# Side-chain requirements of a minibinder against a eukaryotic RPB6 homolog

The target, a eukaryotic RPB6 homolog, had the sequence: MTTPYMTKYERARVLGTRALQIAMCAPVMVELEGEKDPLQIAMKELKARKIPIIIRRYLPDGSYEDWGIDELIISDI

The starting design, an 83-residue minibinder, had the sequence: QRRARDGRIVIDSDPKRAIEFLKREFIRWYKRVRSRSGGADASREERIVTAFARELAELARSETDPDIRALLNEFLRELARLA

Predicted complex (target, then binder):
Amino acid sequence: MTTPYMTKYERARVLGTRALQIAMCAPVMVELEGEKDPLQIAMKELKARKIPIIIRRYLPDGSYEDWGIDELIISDI
Amino acid sequence: QRRARDGRIVIDSDPKRAIEFLKREFIRWYKRVRSRSGGADASREERIVTAFARELAELARSETDPDIRALLNEFLRELARLA
Repeated sequence: MTTPYMTKYERARVLGTRALQIAMCAPVMVELEGEKDPLQIAMKELKARKIPIIIRRYLPDGSYEDWGIDELIISDI
Repeated sequence: QRRARDGRIVIDSDPKRAIEFLKREFIRWYKRVRSRSGGADASREERIVTAFARELAELARSETDPDIRALLNEFLRELARLA
């Protein structure tokens, strides 16, 4: 059982991964409102909890928990 | 990259593995963009790298685990080489 809060490393991994996807012309899940910077777009998507990414948390025994972005509490947005 | 049954991308939350993966993917992406552009203006891509480097520097400044901090600093050095 793991924390319901997104960790700072999960946030960095999600934002970096998503920014690269957006830079490679993946569909954006929010209105851009003039924003063209992929990292800023990814940040906007994160605040809206619309990033289509699952976070896998491995436990010490090798099992894992999968968390959707919409299931996590994101404290620094 | 791994995918869930519904097509969403699955990422690993382990800090060390996350840092190594992002480093590899950013470098691969940047080199691909530079190769395809034939040396043309890459200012957009440089801005993306610079913005992300700022986020990594903040993580490195606050990180207490010396192994993780070393990985973050290595990633930052690799990004600086791309510019």

The site comprised a target helix running from Lys8 to Met24, a neighbouring patch at Pro38 and Leu39, and a strand from Ile53 to Tyr58. The binder paired a short strand with the target's strand and laid its helices against the rest. All structures and binding effects described here were computed predictions, not measurements. Each variant carried one mutation and was compared with the baseline, the best design up to that point.

## The paired strands and the adjoining helices

Ile11Pro was likely a severe setback for binding. In the binder's strand, Ile11 had packed against target Arg13, Val14, Ile53 and Ile55 while forming backbone hydrogen bonds with Ile54 and Arg56. The variant yielded no reliable model of the complex. Proline lacks an amide hydrogen and fits strands poorly, so it probably disrupted pairing and packing together.

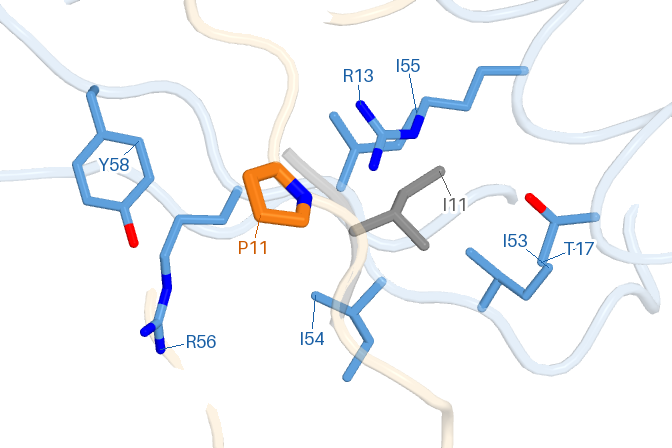
Ile11Pro beside target Arg13 and Ile53 to Arg56, with the old side chain in gray, the new in orange and target residues in blue. These views use one predicted model apiece and draw its polar contacts as dashes; some don't hold up in repeat predictions, and the text doesn't count them.

The Glu55Asp variant's predicted affinity sank far below the baseline, and its placement on the target was uncertain. Glu55, in the binder's second helix, had only grazed target Arg11 and Leu39, which hardly explained so large a loss. Aspartate may have held the charge too close to the backbone, and it is also less favorable in a helix.

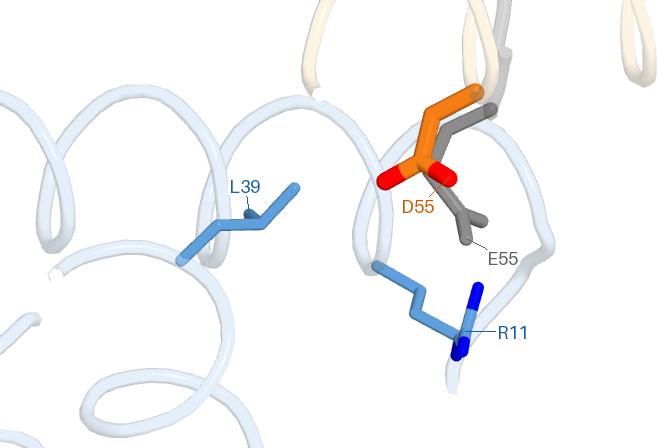
Glu55Asp with target Arg11 and Leu39.

After Val10Ile, the binder showed roughly the same computed affinity as the baseline. This strand position had rested on target Arg56, and isoleucine reached Ile54 as well. Both side chains are β-branched and suit a strand, but the added contact brought no evident benefit, so valine stayed.

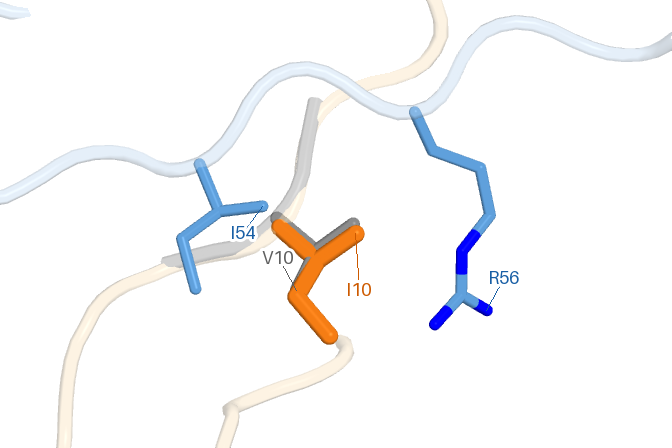
Val10Ile with target Ile54 and Arg56.

For the Ile9Glu variant, predicted binding was stronger than that of the baseline. Ile9, also in the strand, had contributed a backbone hydrogen bond to target Ile54. Glutamate preserved it and added a hydrogen bond to target Gln21, suggesting that a polar side chain made better use of these surroundings. The mutation was carried forward.

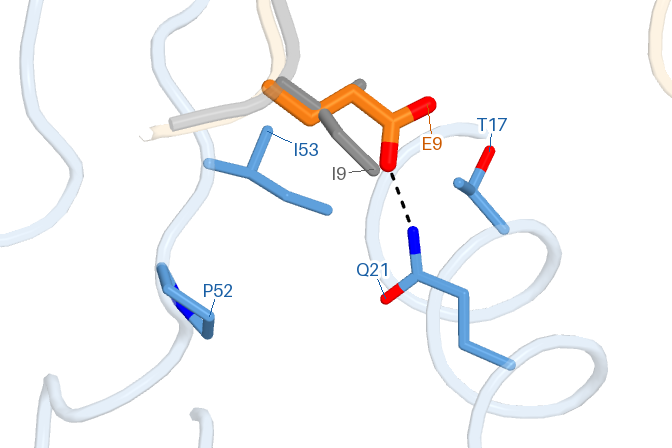
Ile9Glu among target Thr17, Gln21, Pro52 and Ile53.

## The first helix and the approach to the strand

The calculation for Phe26Gln gave much weaker binding, with no dependable docked arrangement. From the binder's first helix, Phe26 had packed on target Gly16 and Leu20. Glycine leaves an open patch on a helix that a broad ring can cover, and polar, flexible glutamine was probably a poor substitute.

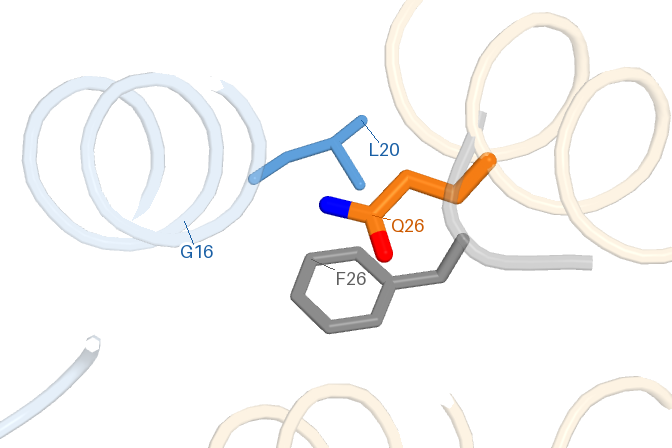
Phe26Gln facing target Gly16 and Leu20.

Introduced near the start of the same helix, Pro15Met badly compromised the predicted affinity. Pro15 had lain against target Tyr9, whereas the variant could not be positioned with confidence. Proline rings pack well on aromatic rings and restrain the backbone, and methionine, although hydrophobic, may have reproduced neither effect.

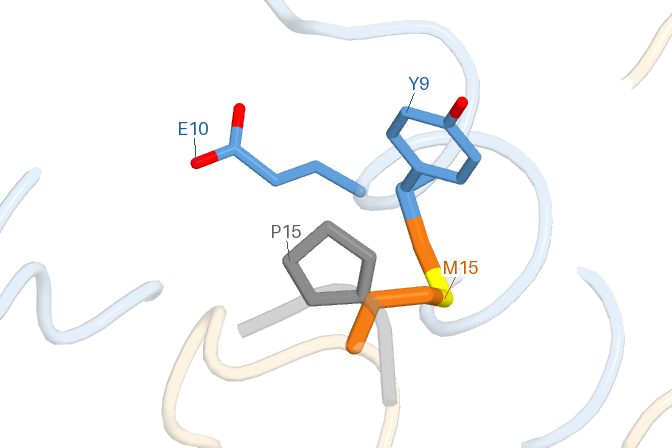
Pro15Met beside target Tyr9 and Glu10.

Arg8Tyr, in the loop preceding the binder's strand, was likely a setback. Arginine had packed on target Pro52 and Ile54, and tyrosine retained both while adding Ile53. The contacts therefore did not explain the loss, although arginine's positive charge may have been useful near the acidic Asp70 of the target.

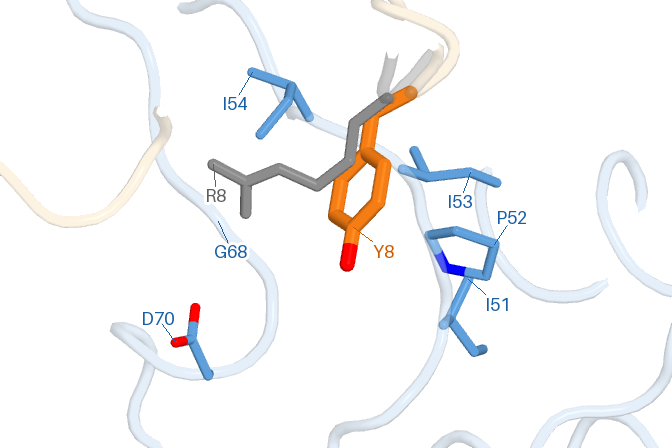
Arg8Tyr with target Pro52, Ile53, Ile54 and Asp70.

The Glu25Ser variant's affinity was predicted to fall below the baseline. Both residues made only marginal contact with target Leu20, leaving no clear cause at the interface. Serine favors helices less than glutamate does and might have destabilized the binder's first helix.

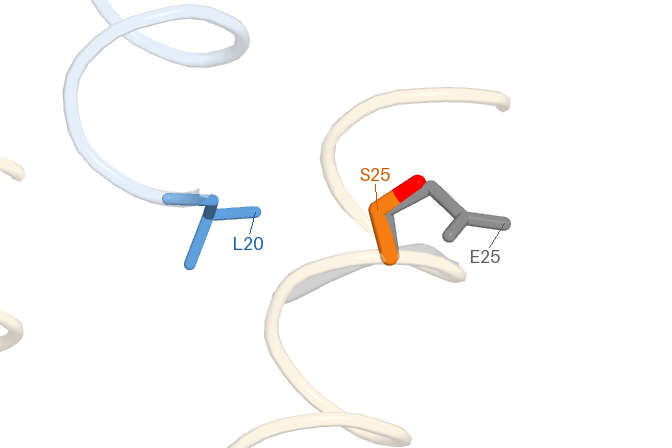
Glu25Ser near target Leu20.

After Leu22Ala, the binder showed a large loss of computed affinity, and no convincing bound arrangement emerged. Leu22 had extended from the first helix onto target Arg13 and Gly16. Alanine's methyl group was presumably too short to fill this space, particularly opposite a glycine.

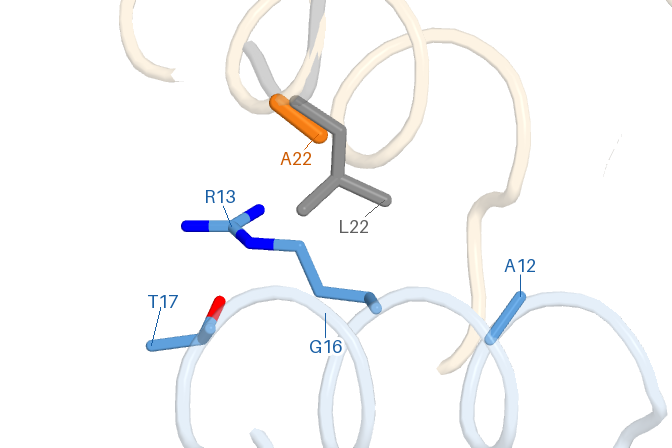
Leu22Ala, overlaid on the baseline's pose, with target Ala12, Arg13, Gly16 and Thr17.

## The junction of strand and helix

Binding of the Ser13Asp variant was predicted to be far weaker than that of the baseline. In the loop following the binder's strand, Ser13 had hydrogen-bonded to target Glu10 and the backbone of Arg56, and had packed against Glu10 and Arg57. The variant gave no trustworthy complex. Aspartate probably failed because it replaced a small hydrogen-bond donor with a negative charge beside Glu10.

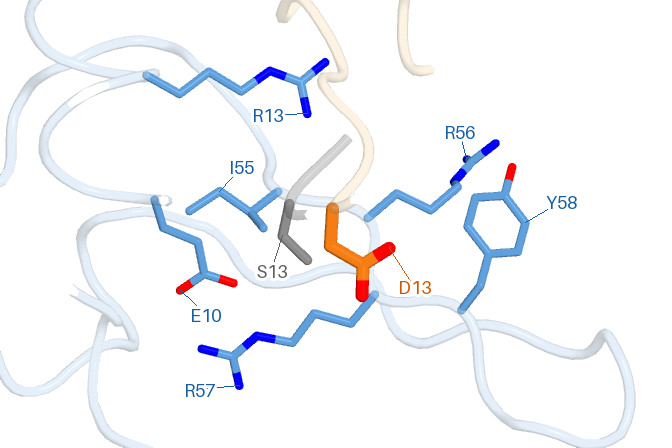
Ser13Asp with target Glu10, Arg56 and Arg57.

Tighter binding was computed for Arg17Ala, which joined Glu9 in the baseline. This first-helix position was peripheral: arginine had brushed target Tyr58, and alanine scarcely reached target Arg13. The contacts offered little explanation, but alanine may have supported the helix or relieved repulsion from the target's arginines.

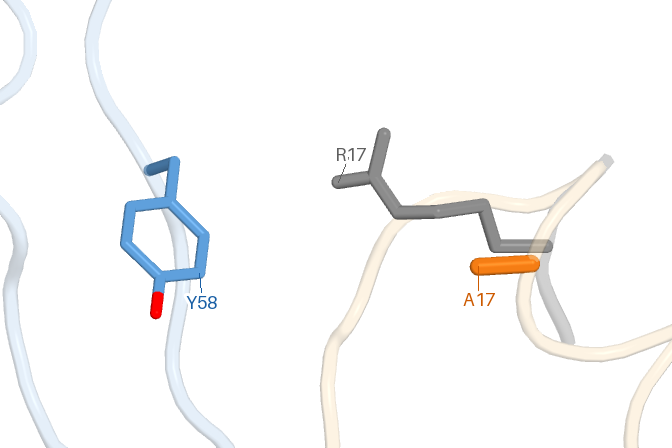
Arg17Ala near target Tyr58.

## The second helix and the following loop

Introduced into the second helix, Glu55Met improved the predicted affinity and was retained. In the baseline of that stage, Glu55 formed a salt bridge with target Arg11, which methionine exchanged for packing on Ala12. Together with the aspartate result, this suggested that reach and nonpolar surface mattered more here than negative charge.

Other contacts shifted too and may have contributed. Binder Glu9 traded target Gln21 for a salt bridge with Arg13, binder Arg8 and Arg32 gained packing on target Ile53 and Met24 respectively, and binder Phe26 lost contact with target Gly16.

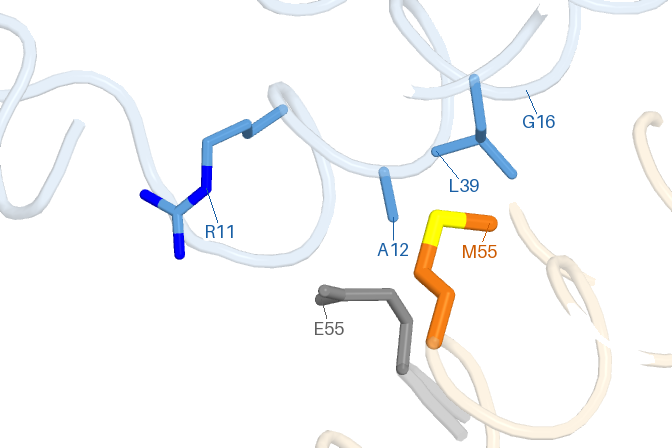
Glu55Met among target Arg11, Ala12, Gly16 and Leu39.

Glu63Gln, in the loop after the second helix, was likely a major setback. Glutamine preserved the hydrogen bond and packing with target Tyr9 but lost the salt bridge to target Lys8. Because the two side chains are so similar in shape, the missing charge was the most plausible cause. Contacts also rearranged elsewhere, including loss of the Glu9 salt bridge and of binder Ile19's packing on Tyr9.

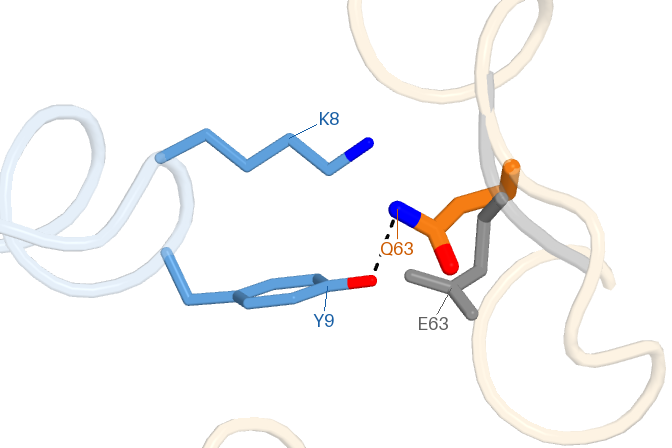
Glu63Gln with target Lys8 and Tyr9.

## The strand's edge and the surface around target Leu20

The Arg8Pro variant's affinity probably dropped below the baseline. Arg8 by then packed on target Pro52, Ile53 and Ile54, and proline no longer reached Pro52. Since tyrosine had touched that residue and also fared worse, arginine's charge or flexibility was a more consistent explanation than packing alone.

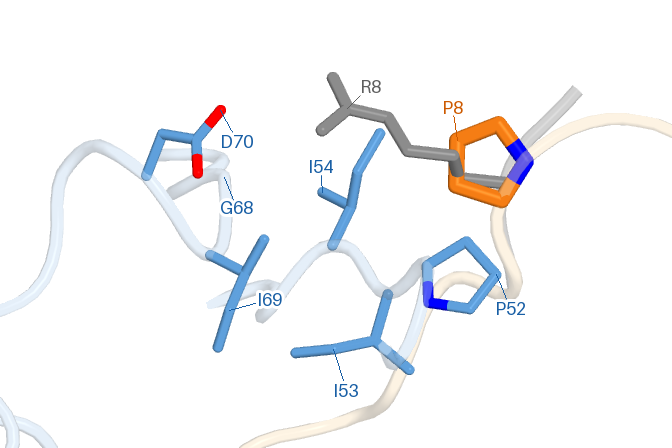
Arg8Pro with target Pro52, Ile53, Ile54 and Asp70.

After Glu25Val, the binder showed a steep loss in predicted affinity. Valine packed on target Leu20, which glutamate had only skimmed, and binder Phe26 regained target Gly16. However, the Glu9 salt bridge disappeared, as did the packing of binder Arg8 on target Ile53 and of binder Arg32 on target Met24. Valine, like serine, is uncharged and a poorer helix former than glutamate, so either property could have accounted for both results.

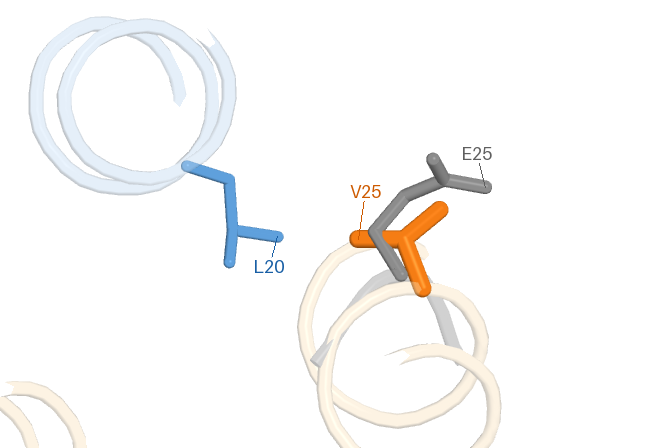
Glu25Val beside target Leu20.

For the Phe52Trp variant, modelled binding was about on par with the baseline. Either ring, projecting from the second helix, packed on target Gly16, Leu20 and Leu39, so this hydrophobic patch appeared to tolerate a larger aromatic. Some contacts elsewhere lapsed, including the Glu9 salt bridge and binder Ala51's packing on Leu39. Phenylalanine was kept.

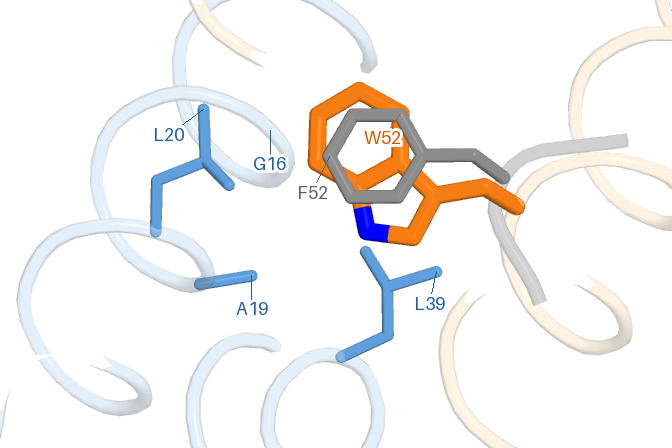
Phe52Trp among target Gly16, Ala19, Leu20 and Leu39.

Weaker binding was computed for Glu9Met. Methionine maintained the strand's backbone hydrogen bonds to target Pro52 and Ile54, but replaced the salt bridge to Arg13 with packing on Thr17. New contacts elsewhere, such as binder Ile11 on target Val14, did not compensate. Glutamate had thus outperformed both isoleucine and methionine, suggesting a preference for a side chain able to engage Arg13 or Gln21.

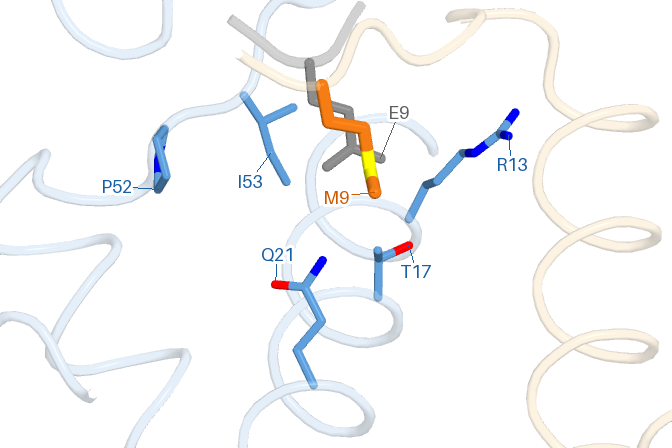
Glu9Met with target Arg13, Thr17 and Gln21.

## The resulting interface

The best design combined Ile9Glu, Arg17Ala and Glu55Met. It had a confidently modelled interface and was predicted to bind far better than the starting design.

Its sequence was: QRRARDGREVIDSDPKAAIEFLKREFIRWYKRVRSRSGGADASREERIVTAFARMLAELARSETDPDIRALLNEFLRELARLA

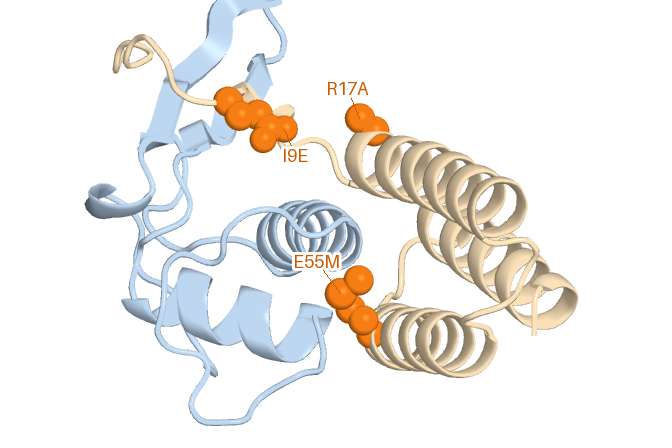
The final complex, with the target in pale blue, the binder in pale orange and side chains differing from the start as orange spheres.

The predictions favored a binder that paired its strand with target Pro52 to Arg56 and covered the target helix with nonpolar side chains. In the binder, this meant Ile11 in the strand, Pro15 on target Tyr9, Leu22 over Arg13 and Gly16, Phe26 on Leu20, and Met55 on Ala12. Binder position 52 accepted phenylalanine or tryptophan, and position 10 valine or isoleucine.

The favored polar residues complemented their target neighbours: Ser13 as a small donor to Glu10, Glu63 as an acid opposite Lys8, and Glu9 within reach of Arg13 or Gln21. At the periphery, the models preferred binder Arg8, Ala17 and Glu25, for less certain reasons.

The predictions argued against proline at binder position 11 or 8, aspartate at 13 or 55, a small side chain at 22, a polar one at 26, and removal of the charge at 63. They also disfavored replacing charged residues at positions 8, 9 and 25 simply to add hydrophobic contact.